Mutations in a nanobody directed at a DUF3509 domain-containing protein

The target was a DUF3509 domain-containing protein, represented by this sequence: MSIQHRTQDAIRTLTAAFAPFDCLIQATRKGNFSFTIVDQHGVACHSERLYPEQYDDSGKMEEVINRVRKKTLAA

The starting nanobody, numbered sequentially along its chain, was: EVQLVESGGGLVQPGGSLTLSCAASGFTSNDYVVAWYRQAPGKKRELVALISLIGYTRYMDSVKGRFTISRDNAKNSVYLQMNSLRAEDTAVYYCAALGSSGVPLSWGQGTLVTVSS

A model of the two together, with the target as the first chain:
């Protein structure tokens, strides 16, 4: 599976995991990208860069999503 | 055109089990995250579980440990194993293929799950 294919898979997964908040994707380079979580009022709650070694590993992907959800939902 | 057909719903007693199936057909693309949603009467549709192409899975908190999502690539199908069912699990269950924005591109017609004594 190509890096582009795996990157798209990761983006779809992230966006679904944070709905109904927006997940904005920026600065994609060689499979790594920045994502920004935006709440329902349009306020950016979190920004982070995600790399293939994180999203190609289900455990690391779960850790990233859970950590960011804790921050964005607790704030 | 992607078509999704849910099956496996029915009437079950509390504590019982069901397996839902989502068969995909009608397209040549394999690039999708598949998710199960459910909608109880008078409530909005909510995400239950998802599975990515690499096998990453995620569950809503209330079903974690009771429901398991899985994929069979040879059958182009996704399954939701539901154990320890409770009355609050009563809903119409839909499978969906998710687009690049994480928004469902296509929905099945749904399969009704009723948990009642």
């Amino acid at each position: 599976m190509s890096i582009q294919h795996r990157t798209q898979d990761a983006i779809r997964t992230l966006t679904a995991a944070f709905a109904p908040f927006d997940c904005l994707i920026q600065a994609t380079r060689k499979g790594n990208f920045s994502f920004t979580i935006v709440d329902q009022h349009g306020v950016a709650c979190h920004s982070e860069r995600l790399y293939p070694e994180q999203y190609d590993d289900s455990g690391k992907m779960e850790e990233v999503i859970n950590r960011v959800r804790k921050k964005t939902l607790a704030a | 055109e992607v078509q999704l057909v849910e099956s496996g719903g029915g009437l079950v007693q509390p504590g019982g089990s069901l397996t839902l199936s989502c068969a995909a057909s009608g397209f040549t693309s394999n690039d999708y995250v598949v998710a199960w949603y459910r909608q109880a009467p008078g409530k909005k549709r909510e995400l239950v579980a998802l599975i990515s192409l690499i096998g990453y899975t995620r569950y809503m908190d209330s079903v974690k440990g009771r429901f398991t999502i899985s994929r069979d690539n040879a059958k182009n199908s996704v399954y939701l194993q539901m154990n320890s069912l409770r009355a609050e699990d009563t809903a119409v269950y839909y499978c969906a293929a998710l687009g690049s924005s994480g928004v469902p591109l296509s929905w099945g017609q749904g399969t009704l799950v009723t948990v009642s004594s």

All structures and binding effects described here, however plausible, were computed rather than measured.

Mutant 1. Modelling of Leu53Gly against the target placed it above the starting design, and it became the baseline. In the binder's CDR2 loop, leucine had rested against target His5 and Asp9. Glycine gave up that packing but kept the backbone hydrogen bond to Asp9, while binder Val33 gained contact with target Thr13. Removing the side chain may have let the loop settle more comfortably.

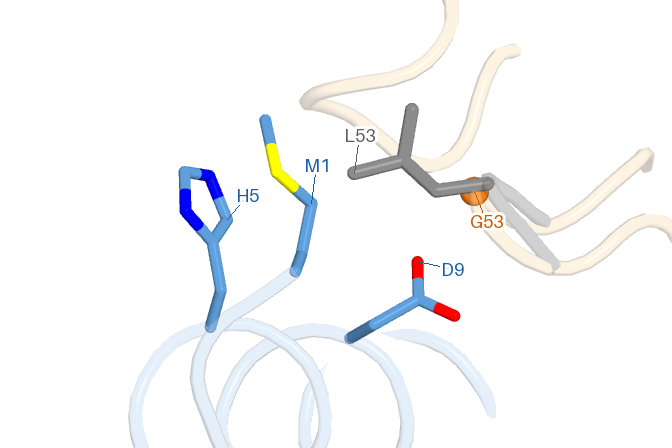
Leu53Gly is shown with target Met1, His5 and Asp9, with the old side chain in gray, the new residue in orange and target residues in blue. Each close-up shows one of several predicted models, with close polar atoms joined by dashes; only those that persist from model to model count as bonds in the text.

Mutant 2. Tyr56Asn+Gly102Trp, applied to this binder, yielded a far looser predicted complex, with no reliable binding orientation. Tyr56 in CDR2 had lain against target Thr13, Ser58, Met61, Glu62 and Ile65 and hydrogen-bonded to Glu62. Gly102 in CDR3 had only grazed target Arg12, Thr15 and Ala16. Either the lost ring or the added bulk could have been responsible.

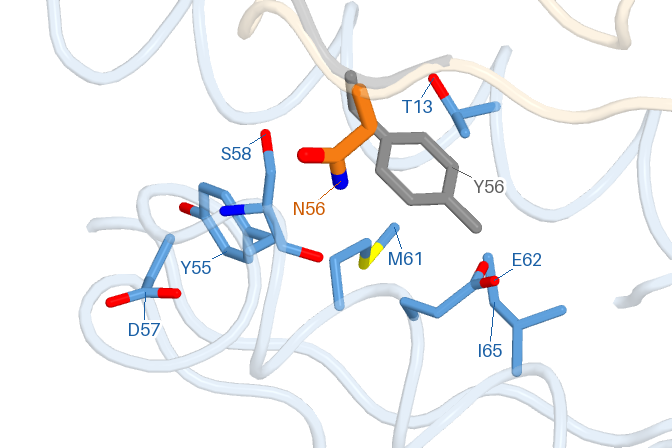
Tyr56Asn is overlaid on the earlier pose near target Thr13, Ser58, Met61, Glu62 and Ile65.

Mutant 3. In essence, Val33Thr pushed predicted binding sharply downward. Valine in CDR1 had packed against target Arg12 and Thr13, whereas the mutant could not be placed with confidence. Threonine is nearly the same shape but swaps a methyl for a hydroxyl, which suggested that this site needed a nonpolar surface.

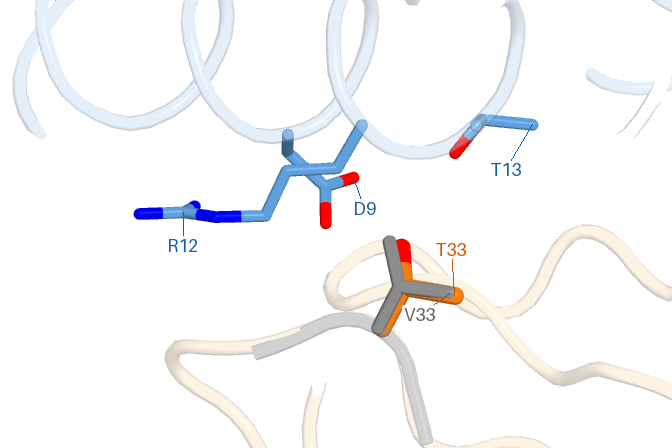
Val33Thr is overlaid on the earlier pose near target Asp9, Arg12 and Thr13.

Mutant 4. The complex between the target and the Asp31Ala+Tyr56Arg mutant was predicted to be much less tight than the baseline complex. Asp31 in CDR1 had touched target His5, and binder Tyr56 had covered the patch around target Met61 and Ile65. No dependable arrangement emerged, and the cost of removing the carboxylate could not be separated from that of replacing the ring with a cation.

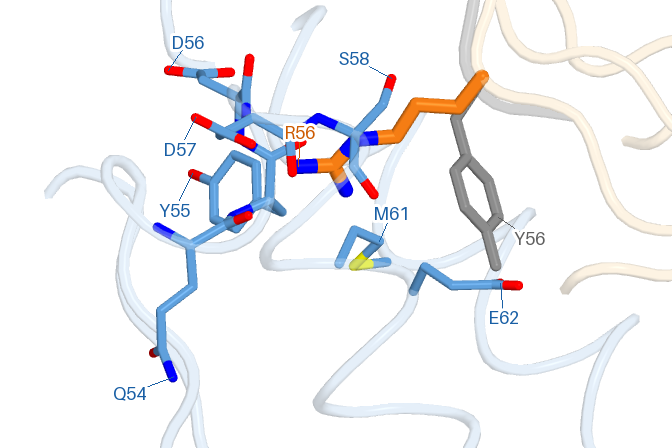
Tyr56Arg is overlaid on the earlier pose near target Asp56, Ser58, Met61 and Glu62.

Mutant 5. Against the baseline, Ser52Asn+Tyr56Arg was predicted to lose heavily on binding, and its placement was uncertain. Ser52 in CDR2 had hydrogen-bonded to target Asp9, a bond that a longer amide might not reproduce. Loss of the binder's Tyr56 ring was a suspect shared with mutants 2 and 4, although none of these pairs isolated it.

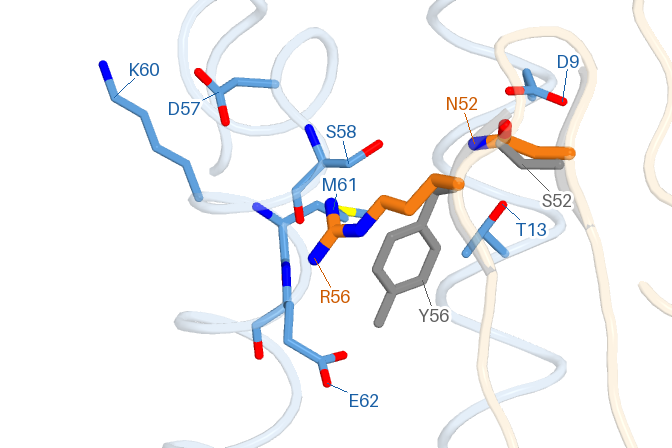
Ser52Asn+Tyr56Arg is overlaid on the earlier pose near target Asp9, Thr13, Met61 and Glu62.

Mutant 6. Of the two, the baseline and the Ile54Met+Arg58Phe mutant, the better predicted binder was the mutant, and both CDR2 mutations were carried forward. Methionine kept isoleucine's contact with target Arg6 and its backbone hydrogen bond to Asp9, but packed against Asp9 in place of target Asp56. Binder Arg58 had formed a salt bridge with target Glu62 and a hydrogen bond with Asn66, while lying near the like charge of Arg69. Phenylalanine instead lay against target Thr13, Met61, Glu62 and Ile65. The binder shifted, so that its framework Tyr37 bonded to the backbone of target Ala16 and its Leu47 met target Ala17 and Arg69, while its Tyr56 lost contacts. Relief of charge repulsion may have helped, but neither mutation could be credited alone.

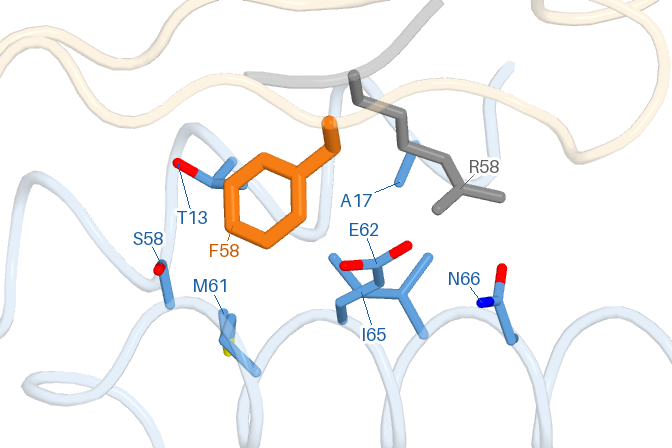
Arg58Phe is shown with target Thr13, Met61, Glu62, Ile65 and Asn66.

Mutant 7. Modelling of Gly53Ser placed it below the new baseline. Serine added a hydrogen bond to target Asp9, but the backbone bonds from binder Met54 to Asp9 and from binder Asp31 to target Arg12 disappeared. As with leucine, a side chain here seemed to cost more in overall fit than it returned.

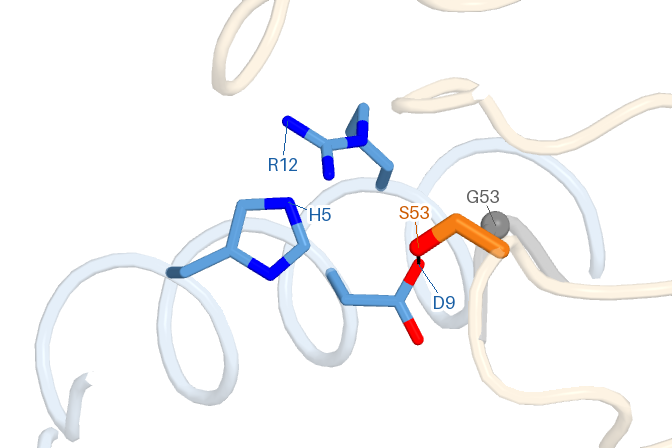
Gly53Ser is shown with target His5, Asp9 and Arg12.

Mutant 8. Phe58Asn, applied to the baseline, yielded a much weaker binder in the prediction. Asparagine hydrogen-bonded to target Asn66 and Arg69 but abandoned the ring's packing against Thr13, Met61, Glu62 and Ile65. Binder Tyr56 took over part of that surface, yet neither this nor the polar bonds appeared to compensate.

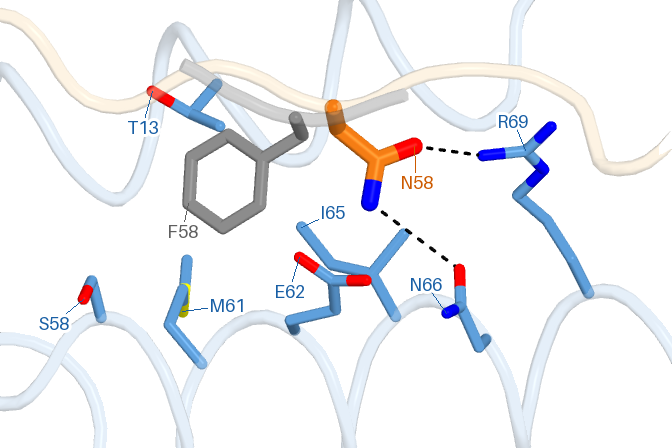
Phe58Asn is shown with target Met61, Glu62, Ile65, Asn66 and Arg69.

Mutant 9. Put simply, Leu50Asp drove computed binding steeply downward, leaving no trustworthy model of the complex. Leucine in CDR2 had sat against target Thr13 and Ala17. A carboxylate there would probably have had to shed its water without finding a positive partner.

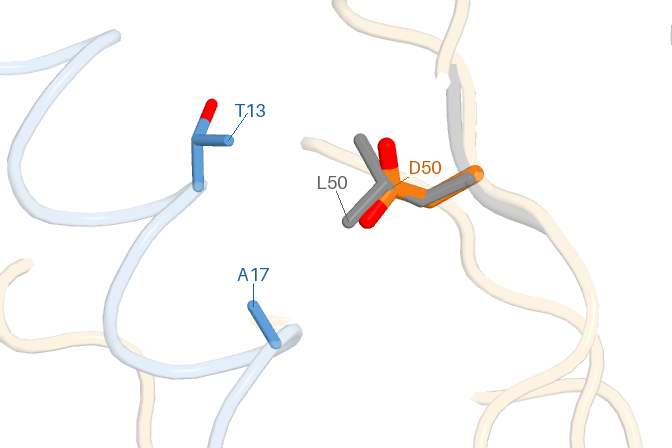
Leu50Asp is overlaid on the earlier pose near target Thr13 and Ala17.

Mutant 10. The complex with the Asp31Thr mutant was modelled as far less tight than that with the baseline. Aspartate had touched target His5 and held Arg12 through a salt bridge and a backbone hydrogen bond. Threonine scarcely reached Arg12, suggesting that a neutral, branched side chain could not sustain this CDR1 anchor.

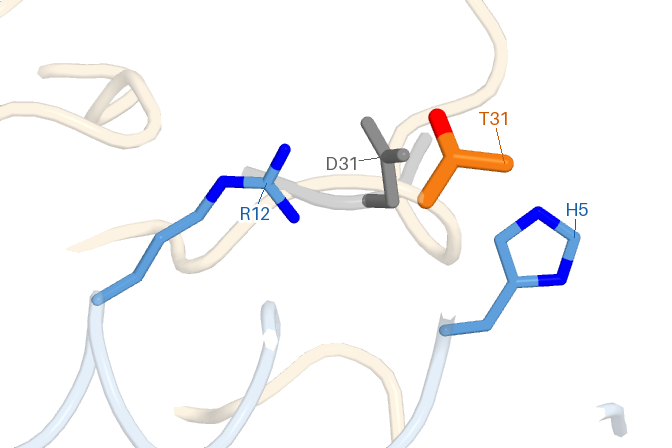
Asp31Thr is shown with target His5 and Arg12.

Mutant 11. Against the baseline, Ser52Ile lost by a wide margin on predicted binding. Packing against target Asp9 and Arg12 replaced the hydrogen bond to Asp9, and the binder moved. Its Glu46 gained a salt bridge with target Arg69, but its Asp31 lost the backbone bond to Arg12 and its Val33 left target Thr13. A small hydrogen-bond donor seemed to suit the Asp9 carboxylate much better than a bulky hydrocarbon.

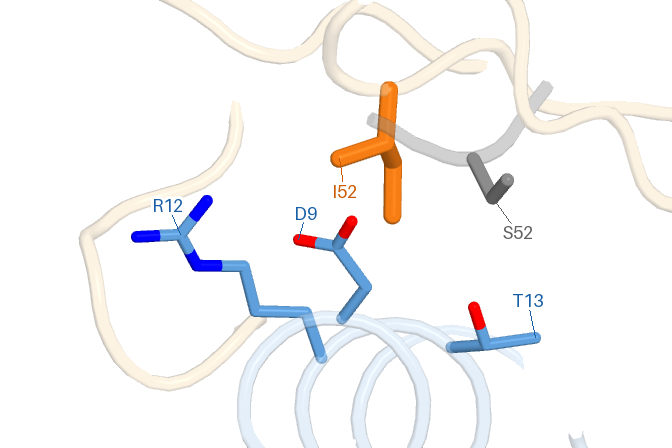
Ser52Ile is shown with target Asp9, Arg12 and Thr13.

Mutant 12. Between the baseline and the Phe58Lys mutant, the better predicted binder was by far the baseline. The mutant found no convincing orientation. Lysine removed the flat face that had covered target Met61 and Ile65, and any attraction to target Glu62 may have been offset by nearby Arg69.

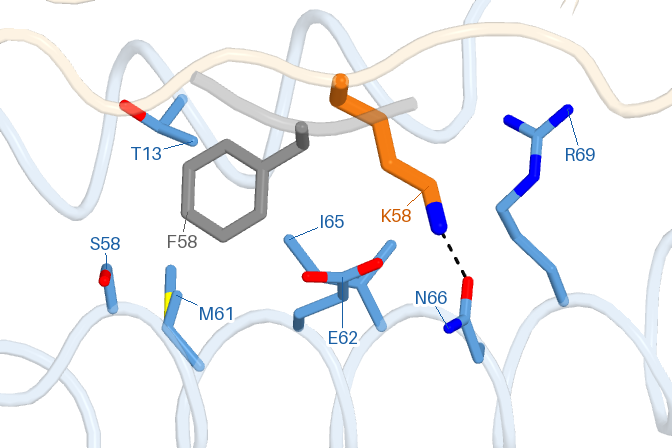
Phe58Lys is overlaid on the earlier pose near target Met61, Glu62, Ile65 and Arg69.

Mutant 13. Modelling of Tyr56Phe placed it far above the baseline, which it replaced. In that baseline, tyrosine had hydrogen-bonded to the backbone of target Asp56 and touched target Asp56 and Ser58. Without the hydroxyl, the ring spread across target Thr13, Ser58, Met61, Glu62 and Ile65, and binder Leu50 gained contact with target Ala16. The hydroxyl had plausibly held the ring away from a better, more hydrophobic seat.

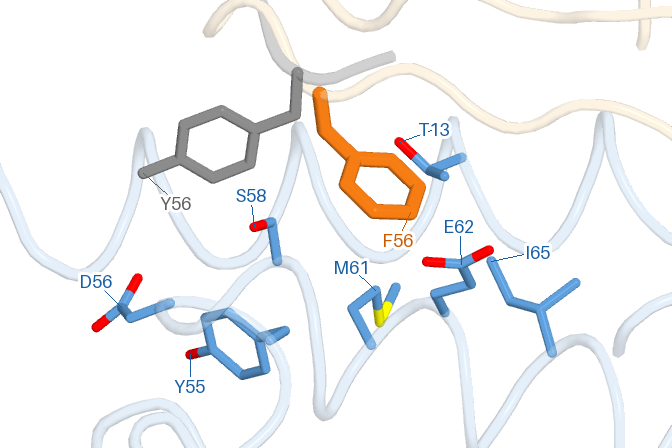
Tyr56Phe is shown with target Thr13, Asp56, Ser58, Met61, Glu62 and Ile65.

Mutant 14. Pro104Ser, applied to this baseline, yielded a tighter predicted binder and was retained. Neither residue at this CDR3 position made a lasting contact with the target. Elsewhere, binder Asp31 gained a salt bridge to target Arg12, binder Val33 met target Ala16, and binder Tyr37 bonded to the backbone of target Ala19, while some other packing was lost. The effect was presumably indirect, and the contacts did not reveal its mechanism.

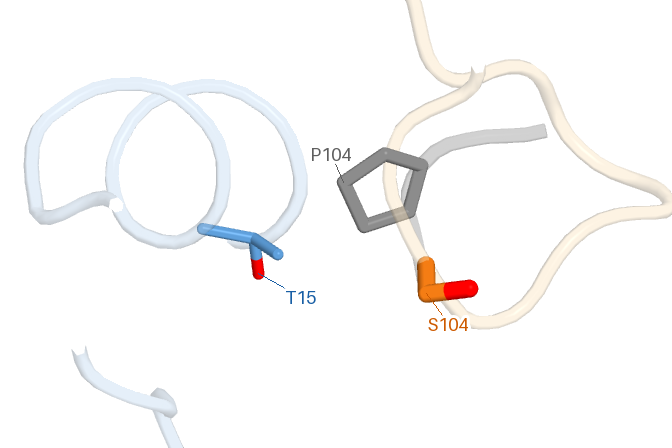
Pro104Ser is shown with target Thr15.

Mutant 15. In short, Leu50Phe pushed predicted binding downward. Leucine had touched target Thr13, Ala16 and Ala17. The ring exchanged Ala16 for target Ile65, which binder Phe56 ceased to touch, so the larger residue may have competed with its neighbour for the same surface.

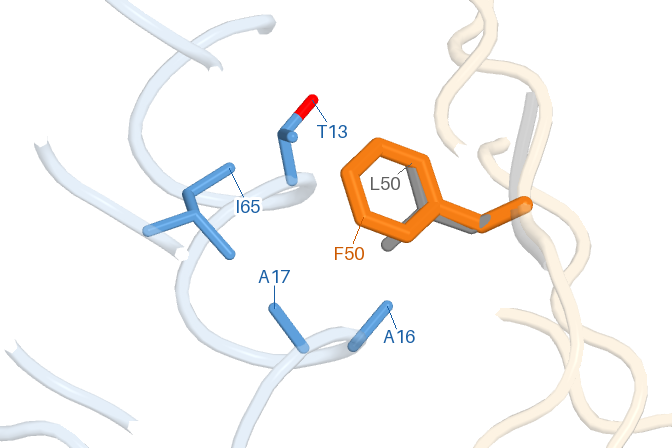
Leu50Phe is shown with target Thr13, Ala16, Ala17 and Ile65.

Mutant 16. The complex with the Asp31Glu mutant was computed to be about as tight as that with the baseline, which stayed unchanged. Glutamate kept the backbone bond to target Arg12 and traded the salt bridge for a hydrogen bond to target His5. The exchange appeared roughly even.

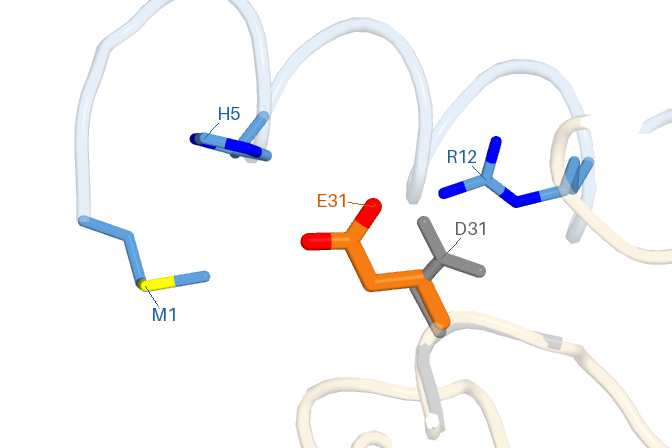
Asp31Glu is shown with target Met1, His5 and Arg12.

Mutant 17. Against the baseline, Leu50Trp was expected to lose on binding. Tryptophan kept target Ala17 and reached Ile65 but gave up Thr13 and Ala16. Binder Phe56 also lost target Thr13 and Met61, again suggesting that bulk at binder position 50 disturbed a well-placed ring.

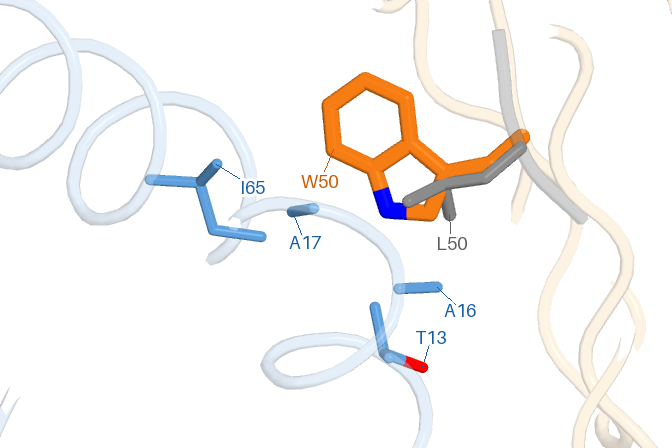
Leu50Trp is shown with target Thr13, Ala16, Ala17 and Ile65.

Mutant 18. Of the baseline and the Phe58Tyr mutant, neither was clearly the better predicted binder, and phenylalanine stayed. Tyrosine preserved packing against target Glu62, Ile65 and Asn66, hydrogen-bonded to Asn66 and touched Arg69, which binder Met60 no longer reached. The ring seemed to do the work, with the hydroxyl merely tolerated.

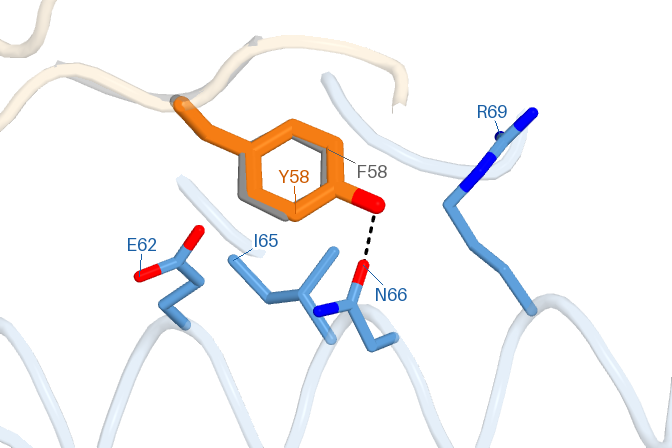
Phe58Tyr is shown with target Glu62, Ile65, Asn66 and Arg69.

The best design overall was mutant 14, carrying Leu53Gly+Ile54Met+Tyr56Phe+Arg58Phe+Pro104Ser. Its interface was modelled with confidence, and its predicted binding was far better than that of the starting nanobody.

Its sequence was: EVQLVESGGGLVQPGGSLTLSCAASGFTSNDYVVAWYRQAPGKKRELVALISGMGFTFYMDSVKGRFTISRDNAKNSVYLQMNSLRAEDTAVYYCAALGSSGVSLSWGQGTLVTVSS

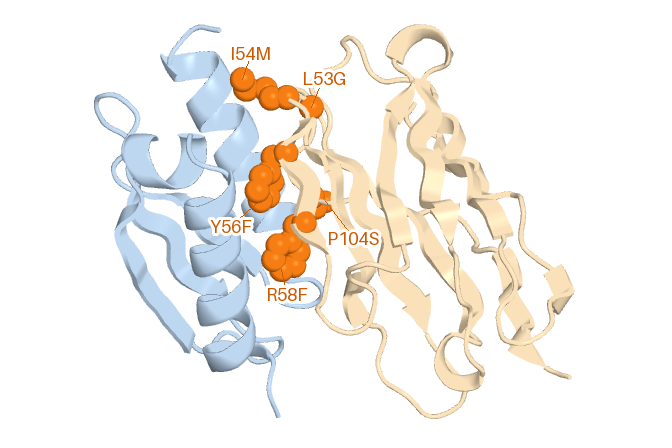
The whole final complex is shown with the target in pale blue, the binder in pale orange and the side chains that differ from the start as orange spheres.

For this target, the predictions favored aromatic rings at binder positions 56 and 58, covering the helical surface around target Met61 and Ile65. Phenylalanine was preferred at 56, and either phenylalanine or tyrosine served at 58. They also favored modest aliphatic side chains, binder Val33 and Leu50, against the target helix from Arg12 to Ala17, supported by framework Tyr37 and Leu47. Polar anchoring came from an acidic residue at binder position 31 beside target Arg12, and from binder Ser52 and the backbones of Gly53 and Met54 around target Asp9. Serine was preferred to proline at binder position 104, despite making no steady contact.

On the binder, the predictions disfavored polarity at 33, charge or aromatic bulk at 50, threonine at 31, a bulky hydrocarbon at 52, the side chains tried at 53, and polar or charged replacements for the rings. An added hydrogen bond brought no predicted benefit when it displaced good packing or existing backbone bonds.